Nanobody design against bacterial holo-[acyl-carrier-protein] synthase

Target, holo-[acyl-carrier-protein] synthase: MIVGMGIDIVEVARVEALWRENPEAFTRRAFTDIEITYCTGRERPAQHLAARFAVKEAALKALGTGWAQGLGLRDVEVLRDEAGKPSLRLLGAAKTRADALGVTATHVSLSHTEHYACATVILEVR

Starting nanobody (both chains numbered sequentially): QVQLVESGGGLVQVGGSLRLSCVVSGSTFSSQDVGWYRQAPGKRREMVADIFLFSFILYAGSVKGRFTISRDNAKKTSYLQMNNVKPEDTGVYYCRLGSVRAYWGQGTQVTVSS

All structures, and all gains and losses in binding, were computed rather than measured.

The first candidate combined F54→Q, F56→G and L58→G in CDR2, and its predicted outcome was a large loss. In the starting design, F54 lay against target L60 and K61, F56 against target R29, A30 and L73, and L58 against target L18, A25 and F26. The candidate had no reliable pose, presumably because it gave up so much hydrophobic surface.

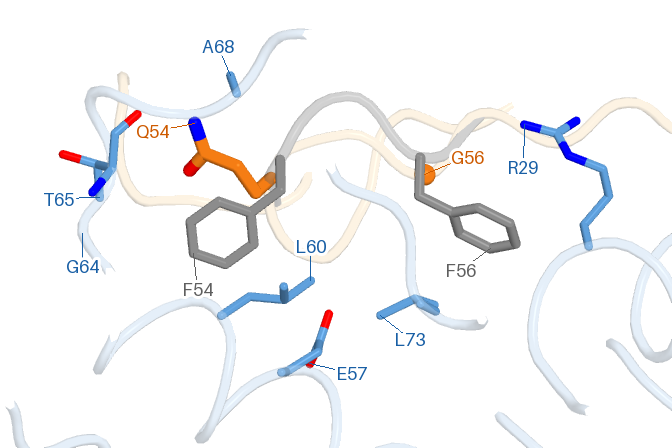
F54→Q and F56→G on the parent's pose near target R29, L60 and L73, with old side chains gray, new ones orange and target residues blue. Here and below, any dashes link polar atoms that lie close in one sampled model; the discussion ignores those that don't recur across predictions.

Given F54→L and the CDR3 replacement G98→K, the binder was expected to bind worse, and it could not be placed with confidence. Leucine offered less surface to target L60 and K61, while lysine put a positive charge where glycine had grazed target R14. Either could have contributed.

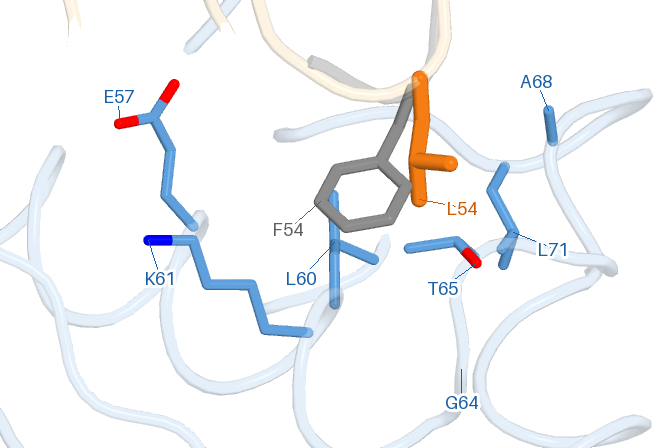
F54→L on the parent's pose, near target L60 and K61.

F54→M, R96→K and S99→L probably left the binder holding the target far less tightly. In the parent, CDR3's R96 rested against target R14 despite their like charges, and S99 skimmed target I9, V10 and R14. No dependable pose emerged to show whether these changes or the missing ring at 54 mattered most.

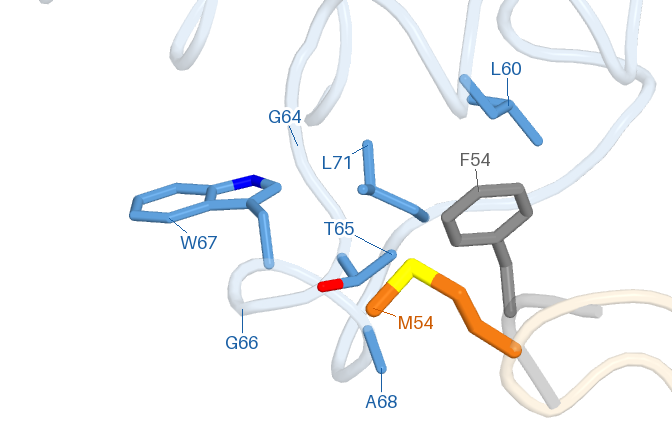
F54→M on the parent's pose, near target L60 and W67.

For D33→I in CDR1 with F52→G in CDR2, the binding outlook was likely much worse. D33 had formed a salt bridge with target R14, and F52 had covered target R14, L18 and F53. Stripping both a countercharge and a ring from that arginine may explain why no convincing pose was found.

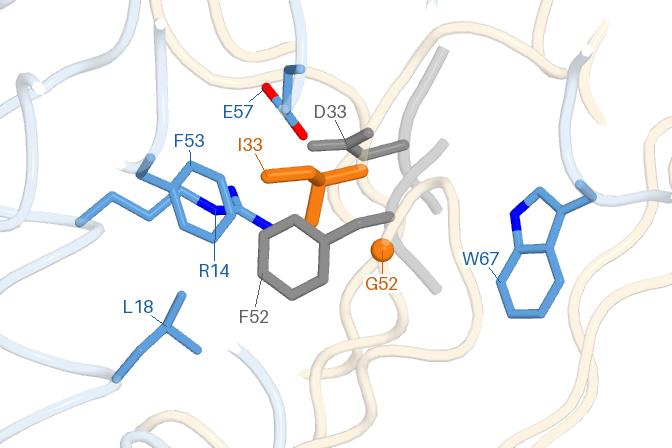
D33→I and F52→G near target R14, L18 and F53.

The predicted outcome of S55→G, L58→Y and R101→G was an improvement. S55 had no steady contact, whereas G55 made a backbone hydrogen bond to target R29, perhaps helped by glycine's flexibility. Y58 lay along target A17, L18 and E21, leaving A25 and F26. Position 101 made no lasting contact before or after, and binder S99 gained a hydrogen bond to target R14. All three replacements were carried forward in the new parent.

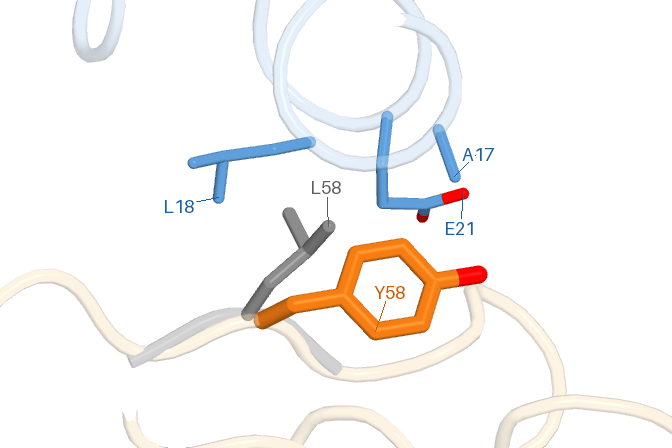
L58→Y near target A17, L18 and E21, with the earlier binder laid onto the new pose.

With F54→Y and Y58→L, the binder was expected to bind worse than this parent. Y54 kept the ring's contacts with target L60, W67 and L73, lost E57 and added a backbone hydrogen bond to target R29. L58 no longer reached target L18. Binder F52 also left target F53 and S99 lost its bond to target R14, so a generally looser fit may have been responsible.

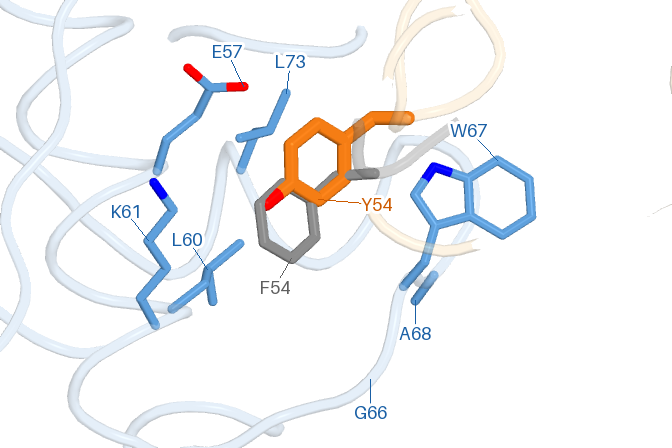
F54→Y near target L60, W67 and L73.

Q32→R and Y58→I probably weakened binding. Neither residue at CDR1 position 32 touched the target steadily. I58 kept only target L18 of the tyrosine's three partners, binder S99 lost its bond to target R14, and binder V100 came away from target V10. In this pose, isoleucine seemed to cover the helix less well.

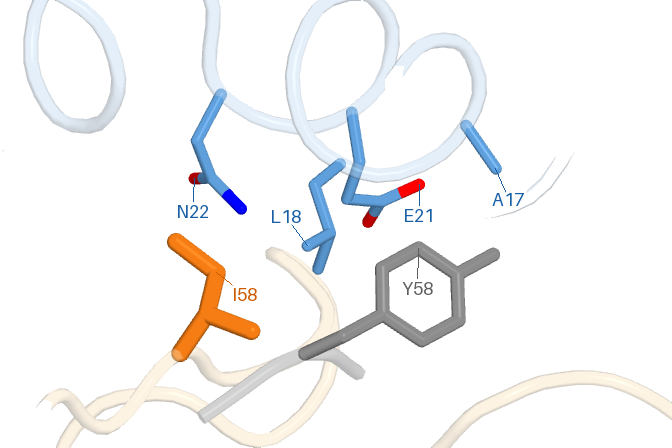
Y58→I near target A17, L18 and E21.

For Y58→I with Y59→H, the binding outlook was likely positive. The pose shifted, setting I58 against target A25 and F26, a nonpolar patch suited to its branched side chain. Framework M47 took up target L18 and N22, and binder F54 traded target E57 and L73 for K61. H59 only brushed target A25, as Y59 had brushed E21. Since I58 had also appeared in the preceding loss, its value seemed to depend on the accompanying replacement and the pose. This candidate became the parent.

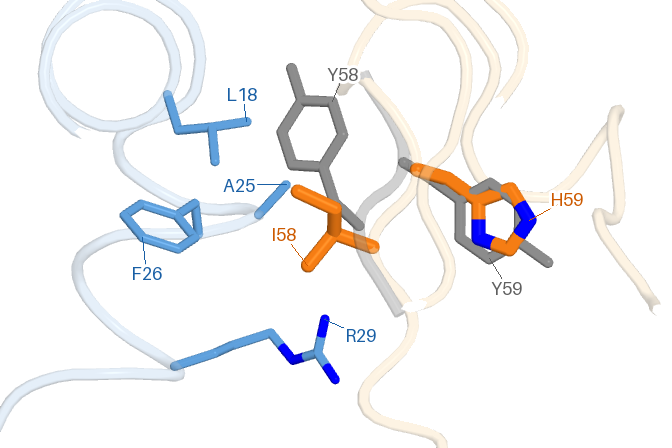
Y58→I and Y59→H near target A25 and F26, with the earlier binder laid onto the new pose.

The computed outcome of F52→Y, F56→M and G101→K was a large loss, with no trustworthy pose. F52 had sat among target R14, L18 and F53, where a hydroxyl might fit poorly. F56 had laid its ring against target R29, W67 and L73, and G101 now had a backbone hydrogen bond to target E11 in the parent. The three effects could not be separated.

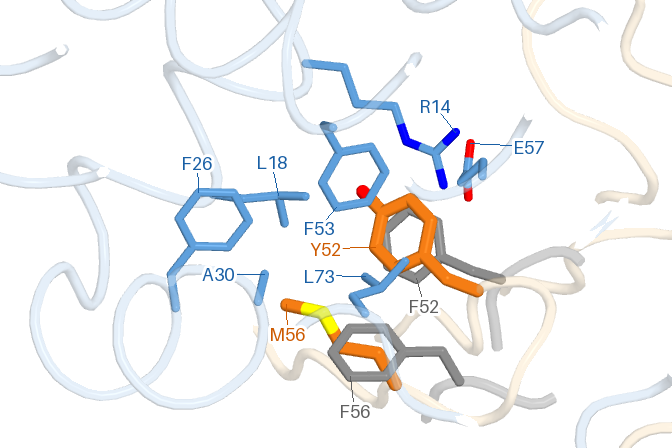
F52→Y and F56→M near target R14, L18, F53 and L73.

Given L53→Y, I57→W and S99→R, the binder was expected to bind far worse. Position 53 still only grazed target K61, and W57 kept the backbone bond to target R29 while adding packing there. Unlike the lightly touching serine, R99 formed salt bridges with target D8 and E57, but it also came close to target R14 and K61. That repulsion, along with binder F54 leaving K61 and R96 leaving R14, may have outweighed the gains.

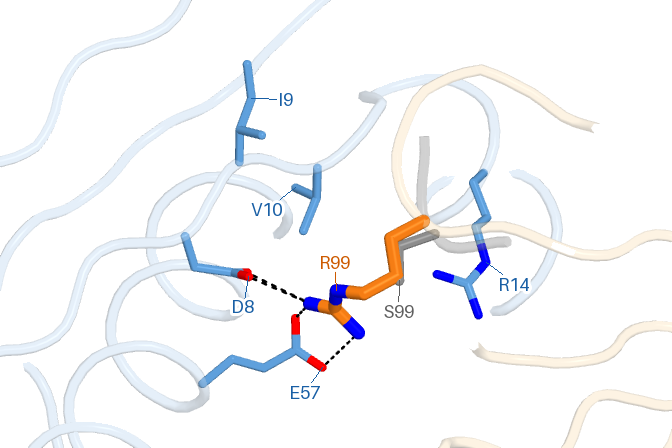
S99→R near target D8, R14 and E57.

L53→P and S99→G probably left binding much weaker. Both positions were marginal before and after, with 53 moving from target K61 to E57 and 99 staying near target E11 and R14. These contacts explained little. Altered loop shapes might account for binder M47 leaving target L18 and F52 leaving target R14.

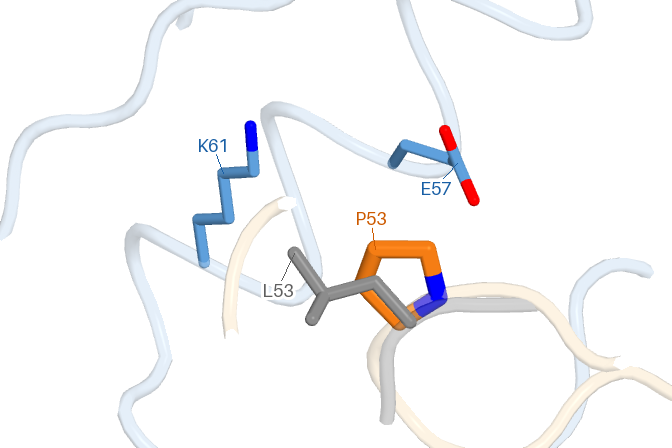
L53→P near target E57 and K61.

For D33→H, I58→L and R96→Y, the predicted outlook was strongly negative. H33 hydrogen-bonded to target E57 in place of the salt bridge to target R14, and Y96 scarcely reached R14. The pose shifted, L58 moved from target A25 and F26 to A17 and L18, and binder M47 lost target L18 and N22. A new hydrogen bond from binder Y37 to R14 apparently did not compensate.

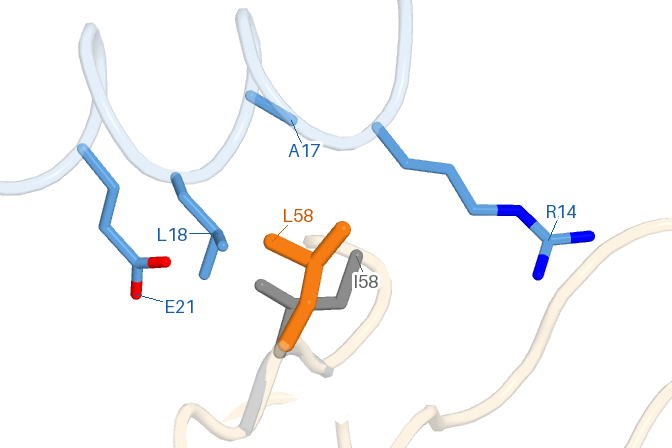
I58→L near target A17 and L18, with the earlier binder laid onto the new pose.

The modelled outcome of F54→L, I58→V and G98→D was a large loss, and the placement was uncertain. The parent's F54 lay against target L60, K61, G66 and W67, with a backbone hydrogen bond to W67. Smaller side chains there and at 58 plausibly filled their sites less well, and an acid at 98, near target R14, did not rescue the candidate.

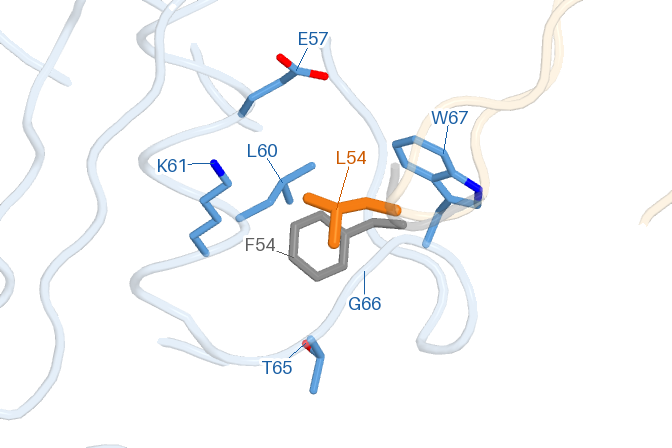
F54→L on the parent's pose, near target L60, K61 and W67.

With R96→I and V100→L in CDR3, the binder was expected to bind far worse. I96 made only slight contact with target R14, and L100 retained just I9 of the target I9, V10 and E11 strand that valine had covered. Binder D33 lost its salt bridge to R14, and F52 its packing there. Removing a like charge thus brought no evident benefit, possibly because R96 helped organize this site.

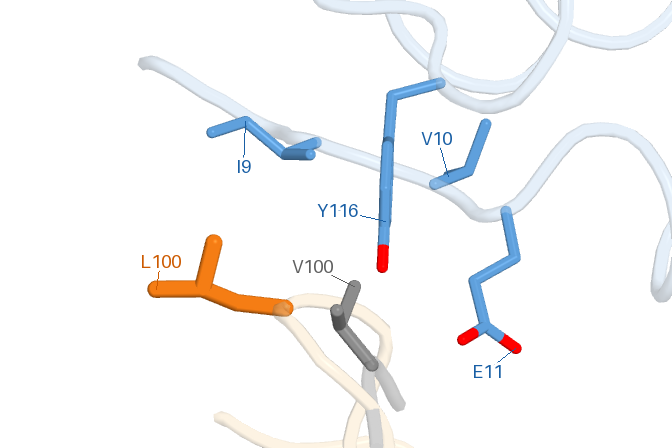
V100→L near target I9, V10 and E11.

H59→Y, S99→G and G101→N probably made binding far less tight, and no pose was well supported. H59 and S99 had touched the target only lightly, while G101 had bonded to target E11 through its backbone. Asparagine may have disfavored that geometry, or restoring Y59 may have undone the shifted pose.

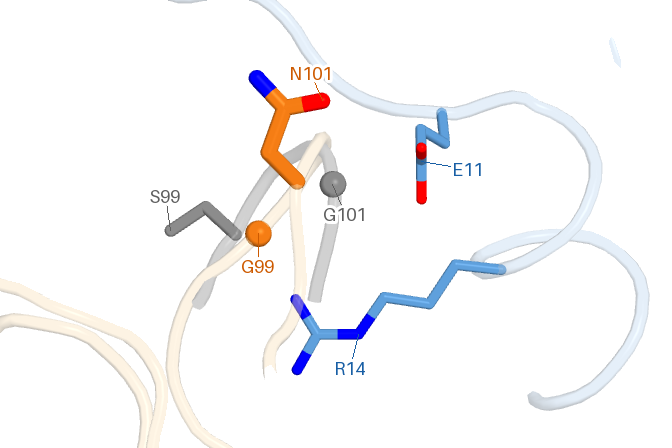
S99→G and G101→N on the parent's pose, near target E11 and R14.

For G55→V, I58→V and S99→Q, the computed outlook was again strongly negative, without a credible pose. G55 had just grazed target W67, and a branched residue could have strained the loop there. V58 offered less surface to target A25 and F26, while Q99 added bulk near target E11 and R14.

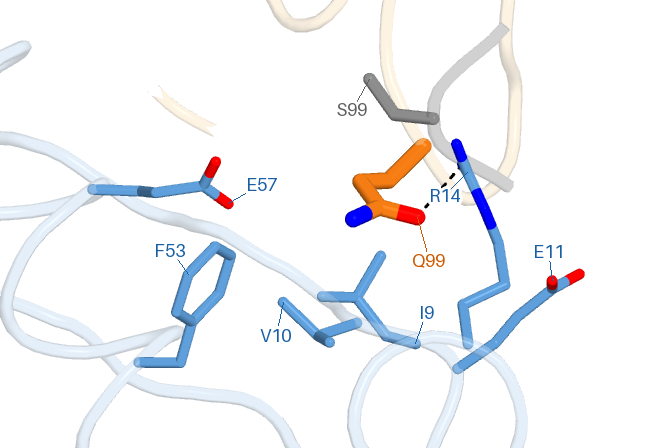
S99→Q near target E11 and R14.

The predicted outcome of D50→F in CDR2 with R96→K was a large loss. F50 packed against target L18 instead of forming a salt bridge with target R14, and K96 left R14 to pair with target E21. The pose shifted and binder F52 also lost R14, suggesting that the new contacts were a poor exchange for the cluster around that arginine.

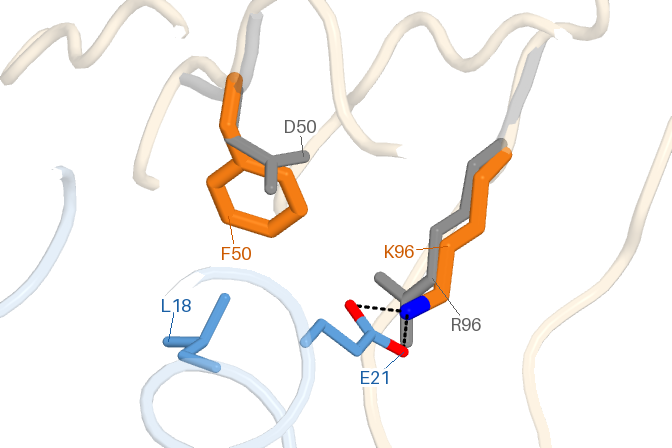
D50→F and R96→K near target L18 and E21, with the earlier binder laid onto the new pose.

Given D50→K and F54→A, the binder was expected to bind far worse, and its position was unresolved. Lysine reversed the charge that had paired with target R14, and alanine removed the ring beside target L60, K61 and W67. Both were plausible causes.

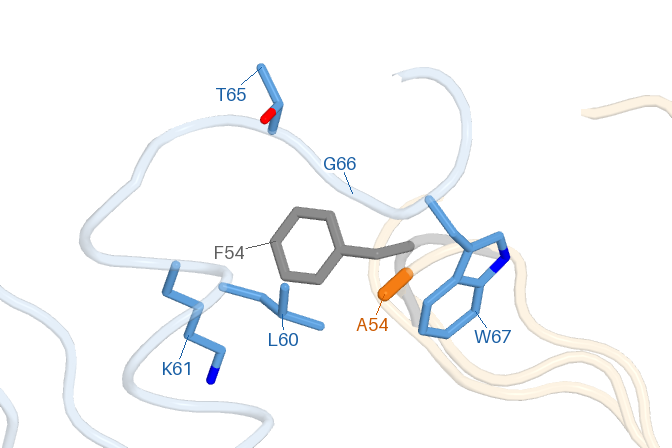
F54→A on the parent's pose, near target L60, K61 and W67.

The best design was the eighth candidate, which carried S55→G, L58→I, Y59→H and R101→G relative to the start. It was predicted to bind far better than the starting nanobody, with moderate confidence in the interface.

Final sequence: QVQLVESGGGLVQVGGSLRLSCVVSGSTFSSQDVGWYRQAPGKRREMVADIFLFGFIIHAGSVKGRFTISRDNAKKTSYLQMNNVKPEDTGVYYCRLGSVGAYWGQGTQVTVSS

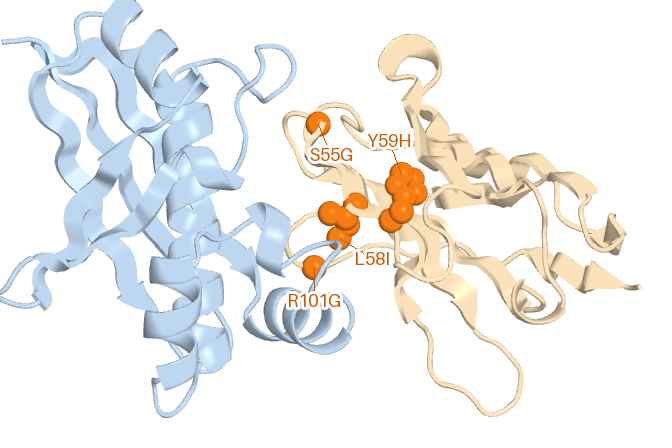
The final complex, with the target pale blue, the binder pale orange and side chains that differ from the start as orange spheres.

The predictions favored surrounding target R14 with acids at binder positions 33 and 50, phenylalanine at 52 and arginine at 96. They also favored a hydrophobic CDR2, with F54 against target L60, K61 and W67, F56 against target R29, W67 and L73, and I58, accompanied by H59, against target A25 and F26. Binder I57 bonded to target R29 through its backbone. In the framework, M47 covered target L18 and N22, and R44 paired with target E21. Compact V100 and G101 fitted the target strand from I9 to E11, and glycine was preferred at 55.

The changes to avoid, by these predictions, were removing the acids facing target R14, replacing the CDR2 phenylalanines, shrinking 58 to valine or glycine, and adding bulk or positive charge at 98 and 99. Every candidate changed several residues, so these preferences remained inferences from combinations.